# Substitutions in an antibody Fv designed against a CGNR zinc finger protein

The target is a CGNR zinc finger domain-containing protein from Pseudomonadota, possibly one domain of it: MSLDDASAFAIDLANTWDPMGKPVDVLAQADSAAHFFKAYVKNEAEFVLLGEAMIPHRDLLRAAFLAVASDAPDKVEIWQSLEHALQASWTIGIDHRGNPAVEFASEVPLQQRLTAWSALGFFALLSGAPERTRVCQAAPCEEVFHDITKSGRQRFCSKRCGTRYNVARHRDRQKNSEID

The starting antibody Fv is: VH: QVQLVQSGAEVKKPGSSVKVSCKASGGSLKFLAIGWVRQAPGQGLEWVGSVFPVLSKTNYARKFQGRVTITADKSSNIAYMELTSLRFEDTAVYYCARTRWLYDYIPFTVIFKDMDVWGQGTTVTVSS VL: QSALTQPPSASGSPGQSVTISCTGTYNNIGKYNYVSWYQQHAGKVPKLMIFEVNKRPSGVPDRFSGSKSGNTASLTVSGLQAEDEADYYCSSYDSKTNSLVFGGGTKLTVL

The site is mostly helical, covering target residues from Pro56 to Ala85, including a loop at Ala72–Asp74, together with Gln111, Gln112 and Thr115. The starting Fv meets it through the three heavy-chain CDRs. Numbering is sequential along each chain and follows no antibody scheme.

Nothing here is measured: all structures and effects on binding are model predictions. Each round modifies the incumbent, the best design so far, and is compared with it.

## Round 1: heavy-chain Ile106Asn and light-chain Lys96Asp

Heavy-chain Ile106, in CDR-H3, grazes target Gln112, while light-chain Lys96, in CDR-L3, has no stable target contact. Predicted affinity increases, and both substitutions are carried forward. Neither new residue engages the target, although heavy-chain Leu55 now rests against target Leu60. The benefit may be indirect and cannot be assigned to either change.

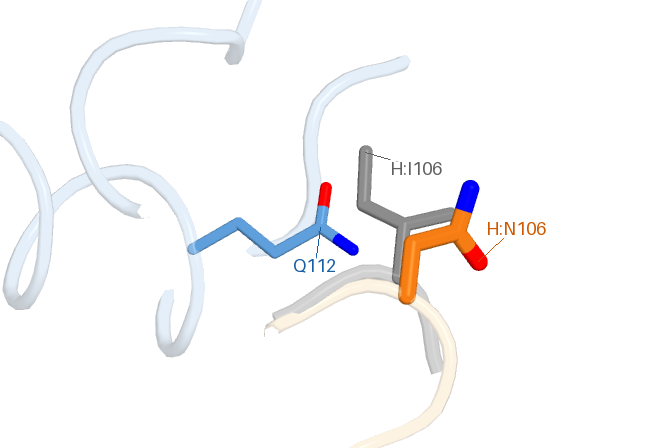
Heavy-chain Ile106Asn near target Gln112, with the old side chain gray, the new one orange and target residues blue. The close-ups each come from a single predicted structure, whose polar contacts are dashed; some don't hold up in repeat predictions, and the text doesn't count them.

## Round 2: heavy-chain Asp104Ser

Asp104, in CDR-H3, makes only marginal contact with target His84. Serine is predicted to destabilize the complex greatly and is rejected. The model cannot place the variant reliably, which suggests that the carboxylate matters more than its slight contact implies.

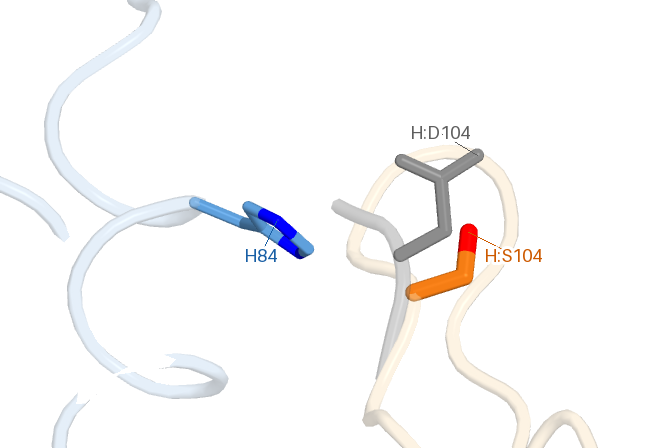
Heavy-chain Asp104Ser beside target His84.

## Round 3: heavy-chain Asp104Asn

The same aspartate beside target His84 becomes an amide of similar size. Predicted affinity decreases sharply, so Asp104 stays. Again no dependable binding mode emerges. Since asparagine keeps the shape but lacks the charge, the negative charge probably supports either the histidine interaction or the loop's conformation.

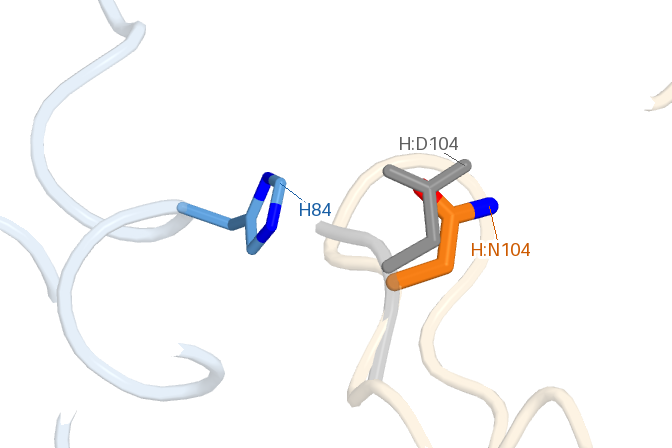
Heavy-chain Asp104Asn next to target His84.

## Round 4: heavy-chain Arg100Tyr

Arg100, in CDR-H3, lies against target Glu77. By the model, the tyrosine variant is far less likely to bind, and it is discarded. Its placement is uncertain, but a neutral ring plausibly suits the acidic patch of target Asp74 and Glu77 less well than arginine does.

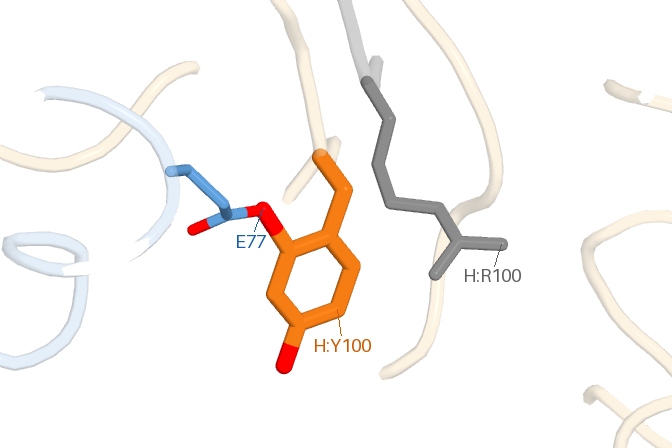
Heavy-chain Arg100Tyr with target Glu77.

## Round 5: heavy-chain Leu32Ala and Arg100Trp

Leu32, in CDR-H1, contacts target Asp74, and Arg100 contacts target Glu77. The pair causes a large decrease in predicted affinity and is dropped. No convincing complex is modelled. Losing arginine could suffice, as in round 4, so the cost of shortening Leu32 is unknown.

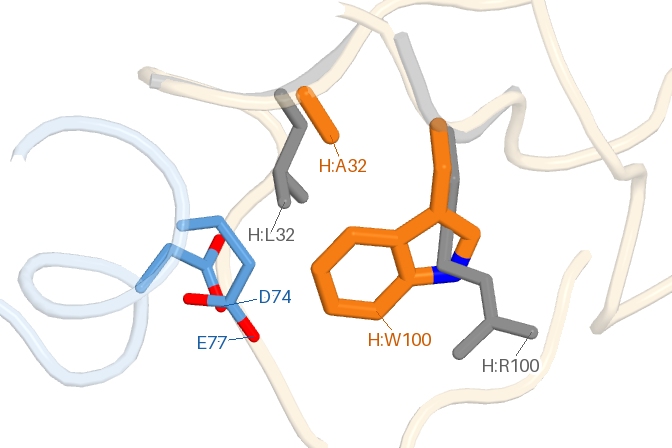
Heavy-chain Leu32Ala and Arg100Trp with target Asp74 and Glu77.

## Round 6: heavy-chain Lys113Thr

Lys113, in CDR-H3, hydrogen-bonds to target Gln80. Threonine is predicted to destabilize the complex severely, and the incumbent stands. The variant's orientation is unresolved. Threonine probably lacks the reach to replace the lysine's bond, and it also removes a positive charge.

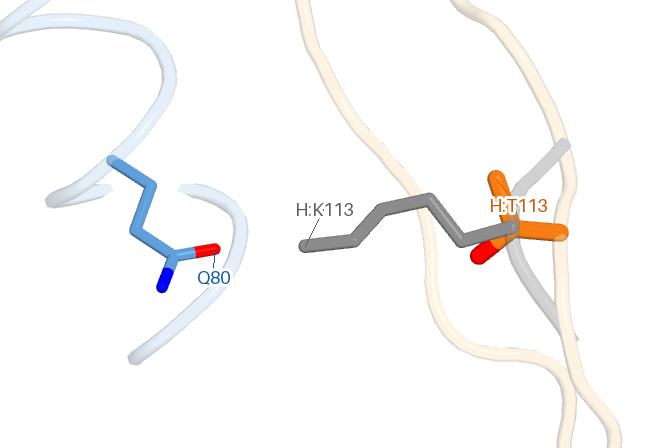
Heavy-chain Lys113Thr near target Gln80, with the variant laid onto the earlier design's pose.

## Round 7: heavy-chain Arg98Ala and Phe108Leu

Within CDR-H3, Arg98 forms a salt bridge with target Asp74, and Phe108 leans on target Gln111 and Gln112. Predicted affinity falls steeply, and neither substitution is kept. The model finds no trustworthy arrangement. Loss of the charge pair, the flat aromatic surface or both could be responsible.

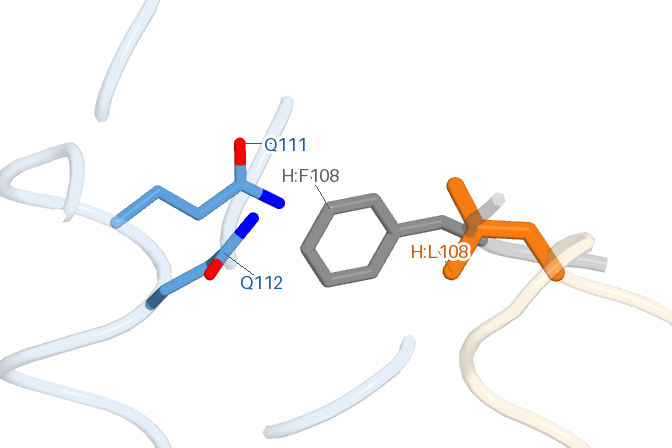
Heavy-chain Phe108Leu with target Gln111 and Gln112.

## Round 8: heavy-chain Asp114Gly

Asp114, in CDR-H3, has no persistent contact with the target. Glycine is predicted to stabilize the complex, and this variant becomes the incumbent. Gly114 makes no contact either, but heavy-chain Arg100 gains a salt bridge to target Glu77. Heavy-chain Leu55 and Tyr105 lose their packing on target Leu60, as does Trp101 on target Ile78. Removing a nearby negative charge, or loosening the backbone, may free Arg100 to pair with the target.

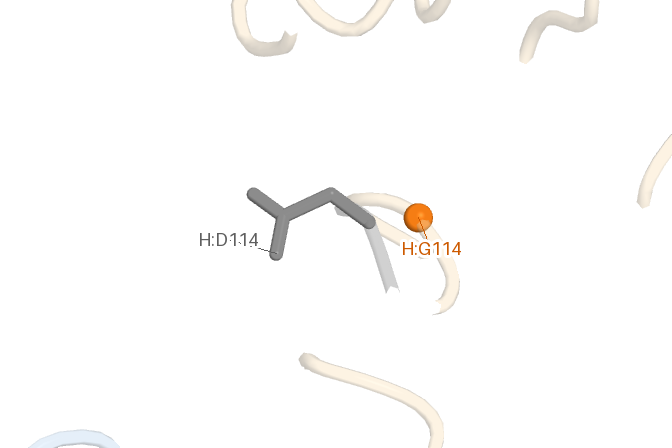
Heavy-chain Asp114Gly, with no target residue close enough to be drawn.

## Round 9: heavy-chain Ser28Asn and Lys30Phe

Neither of these CDR-H1 residues steadily touches the target. Predicted affinity is essentially unchanged, and the incumbent is retained. Phe30 settles on target Ala63 and Leu66, while Asn28 brushes target Asp74. Heavy-chain Tyr105 regains target Leu60 but loses a backbone hydrogen bond to target Gln112, so gains and losses may cancel.

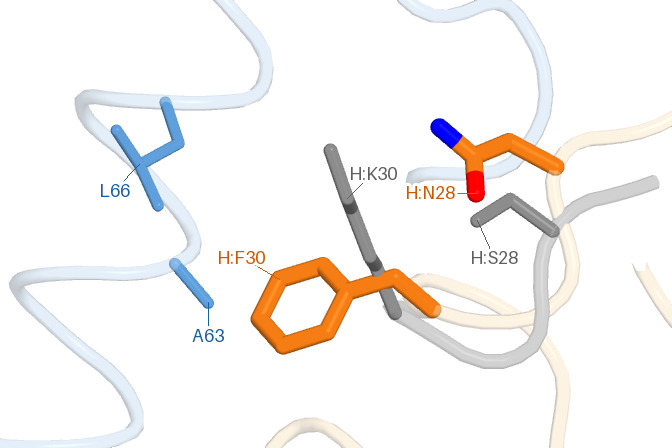
Heavy-chain Ser28Asn and Lys30Phe with target Ala63 and Leu66.

## Round 10: heavy-chain Val54Pro and Tyr103Lys

Val54, in CDR-H2, sits on target Leu60 and Ala63. Tyr103, in CDR-H3, covers target Pro56 and Leu60 and hydrogen-bonds through its backbone to target Ser81. The model rates this variant much less likely to bind, and it is set aside. Its docking is unreliable. Proline may distort CDR-H2, and lysine would bring charge onto a nonpolar patch, but the effects are not separated.

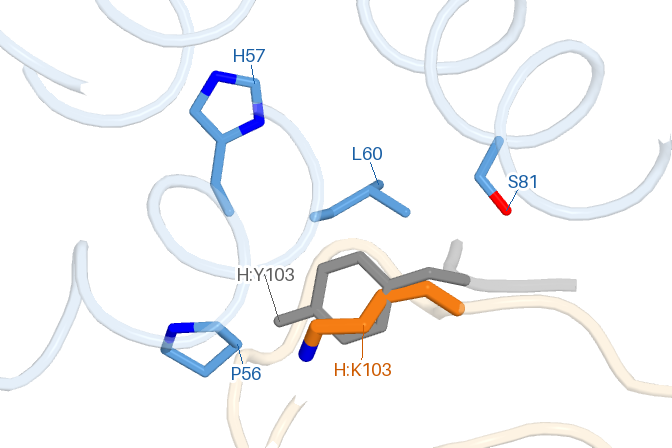
Heavy-chain Tyr103Lys laid onto the earlier design's pose, with target Pro56, His57, Leu60 and Ser81.

## Round 11: heavy-chain Thr99Val and Arg100Lys

In CDR-H3, Thr99 skims target Glu77, while Arg100 here forms salt bridges with target Asp74 and Glu77. A large drop in predicted affinity follows, and both original residues remain. Val99 still skims Glu77, and Lys100 lies against it without either salt bridge. Heavy-chain Trp101 gains a backbone hydrogen bond to Glu77, but the bonds from heavy-chain Tyr105 to target Gln112 and Lys113 to target Gln80 disappear. Together with the aromatic replacements, this suggests a need for arginine's broad guanidinium group beyond charge alone, although Val99 may contribute.

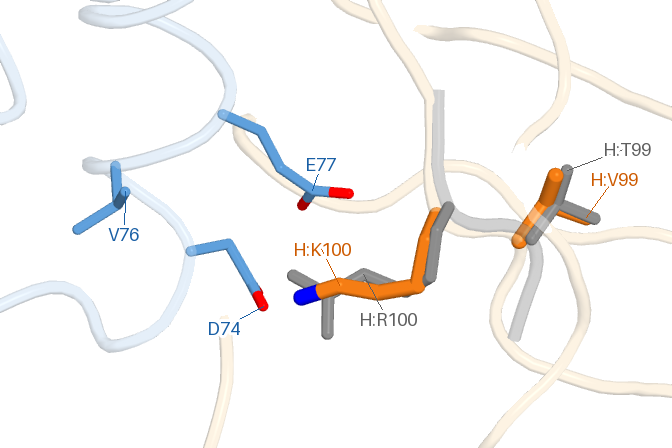
Heavy-chain Thr99Val and Arg100Lys with target Asp74, Val76 and Glu77.

## Round 12: heavy-chain Leu32Asp and Phe108Thr

Leu32 adjoins target Asp74, and Phe108 covers target Gln111 and Gln112. These substitutions are predicted to destabilize the complex strongly and are not adopted. No well-defined complex results. Asp32 might repel Asp74, while threonine offers much less packing surface than phenylalanine.

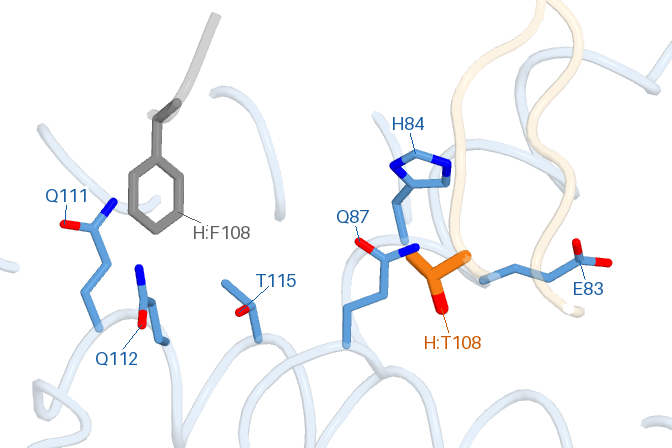
Heavy-chain Phe108Thr laid onto the earlier design's pose, with target Glu83, His84, Gln87, Gln111, Gln112 and Thr115.

## Round 13: heavy-chain Lys30Phe and Pro107Ser

Lys30 in CDR-H1 and Pro107 in CDR-H3 both lack lasting target contacts. Predicted affinity increases, giving a new incumbent with both substitutions. Phe30 again covers target Ala63 and Leu66, while Ser107 stays clear of the target. Heavy-chain Leu55 reaches target Pro56, and heavy-chain Tyr105 adds packing on target Ser81 and a backbone hydrogen bond to target His84. Heavy-chain Tyr103 leaves target Leu60. Because Phe30 brings no net gain alongside Asn28, it cannot take sole credit, and removing the proline may help CDR-H3 settle.

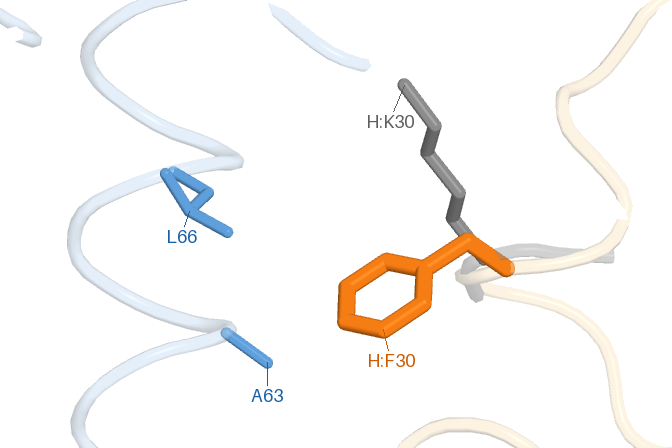
Heavy-chain Lys30Phe with target Ala63 and Leu66.

## Round 14: heavy-chain Leu55Tyr and Phe108Tyr

Leu55, in CDR-H2, touches target Pro56, and Phe108 touches target Gln111 and Gln112. By the model, the variant is less likely to bind, so the incumbent holds. Tyr55 spreads across target Pro56, Asp59 and Leu60, and heavy-chain Trp101 recovers target Ile78. However, Tyr108 retains only Gln111, and heavy-chain Tyr105 loses its packing on target Ser81 and its backbone bond to Gln112. Disturbance around CDR-H3 may outweigh the added packing.

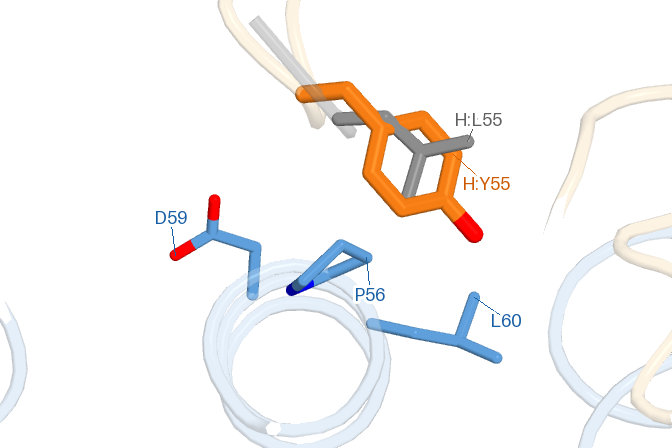
Heavy-chain Leu55Tyr with target Pro56, Asp59 and Leu60.

## Round 15: heavy-chain Ser56Leu and Tyr105Trp

Ser56, in CDR-H2, has no regular target contact. Tyr105, in CDR-H3, nestles among target His57, Ser81, His84, Ala85 and Thr115, hydrogen-bonding to His57 and, through its backbone, to His84 and Gln112. Predicted affinity decreases greatly, and the pair is rejected. Leu56 only grazes target Asp59. Trp105 keeps most of the packing and bonds to the Ser81 backbone, but loses the hydrogen bonds to His57 and His84. The pocket probably suits tyrosine's size and hydroxyl better, though Leu56 is not tested separately.

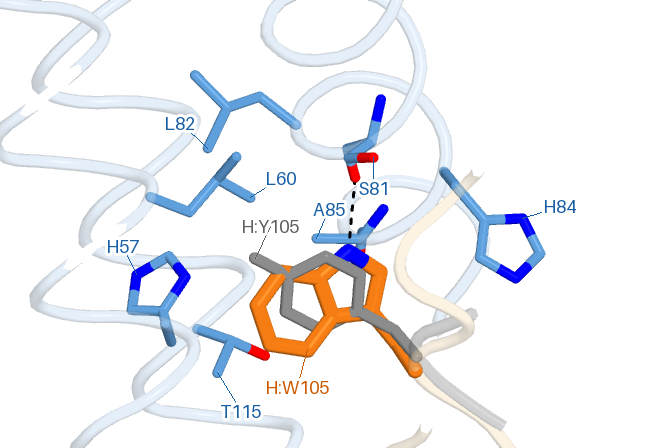
Heavy-chain Tyr105Trp among target His57, Leu60, Ser81, Leu82, His84, Ala85 and Thr115.

## Round 16: heavy-chain Gly26Pro and Lys113Glu

Gly26, in CDR-H1, lightly contacts target Pro73 and Asp74, while Lys113 bonds to target Gln80. The combination is predicted to destabilize the complex substantially and is not kept. Neither new residue holds a target contact. Heavy-chain packing also shifts: Phe30 loses target Ala63, Phe31 trades target Ile78 for Ser70, Leu55 trades target Pro56 for Asp59, and Trp101 gains Ile78. Loss of the lysine is a likely cause, consistent with round 6, although proline may also strain CDR-H1.

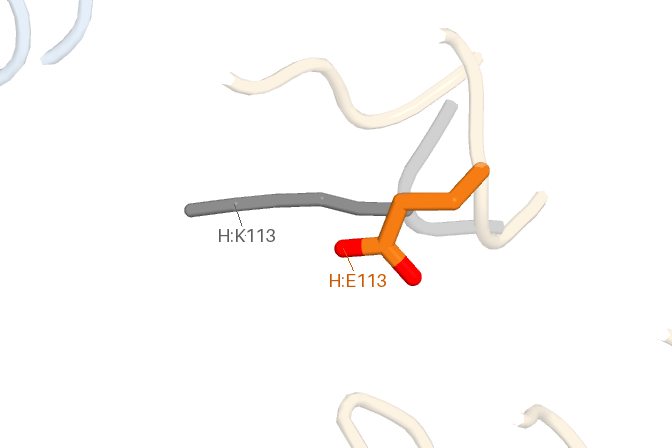
Heavy-chain Lys113Glu, with the old binder laid onto the new pose and no target residue close enough to be drawn.

## The final design

The best design overall comes from round 13 and carries heavy-chain Lys30Phe, Ile106Asn, Pro107Ser and Asp114Gly with light-chain Lys96Asp. Its predicted affinity is far higher than that of the starting Fv, and its interface is modelled with confidence.

Its sequence is: VH: QVQLVQSGAEVKKPGSSVKVSCKASGGSLFFLAIGWVRQAPGQGLEWVGSVFPVLSKTNYARKFQGRVTITADKSSNIAYMELTSLRFEDTAVYYCARTRWLYDYNSFTVIFKGMDVWGQGTTVTVSS VL: QSALTQPPSASGSPGQSVTISCTGTYNNIGKYNYVSWYQQHAGKVPKLMIFEVNKRPSGVPDRFSGSKSGNTASLTVSGLQAEDEADYYCSSYDSDTNSLVFGGGTKLTVL

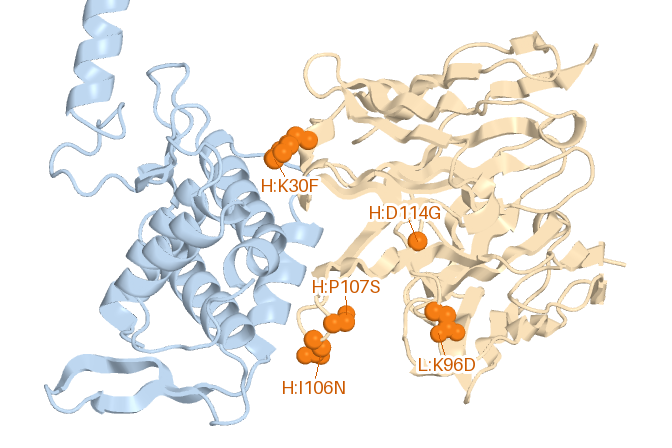
The final complex, with the target pale blue, the binder pale orange and side chains that differ from the start as orange spheres.

## What the target wants from a binder

The predictions favor an interface carried by the heavy chain. Its aromatic Phe30 and Phe31 cover the nonpolar surface around target Ala63 and Leu66, with Leu32 against target Asp74. Heavy-chain Val54, Leu55, Trp101 and Tyr103 supply hydrophobic packing around target Pro56 and Leu60, and Leu102 lies along target Gln80, Ser81 and His84.

Single substitutions give the clearest support to heavy-chain Arg100, Asp104 and Lys113, which in the final model pair with target Glu77, His84 and Gln80, respectively. Paired substitutions more tentatively favor heavy-chain Tyr105 beside target His57 and Phe108 on target Gln111 and Gln112.

The model disfavors neutralizing those charged positions, and even similar-looking replacements, such as lysine for Arg100 or tryptophan for Tyr105, appear in much poorer designs. Predicted gains come instead from changing residues with little or no target contact, chiefly in CDR-H3, with glycine at heavy-chain position 114 the one benefit shown in isolation.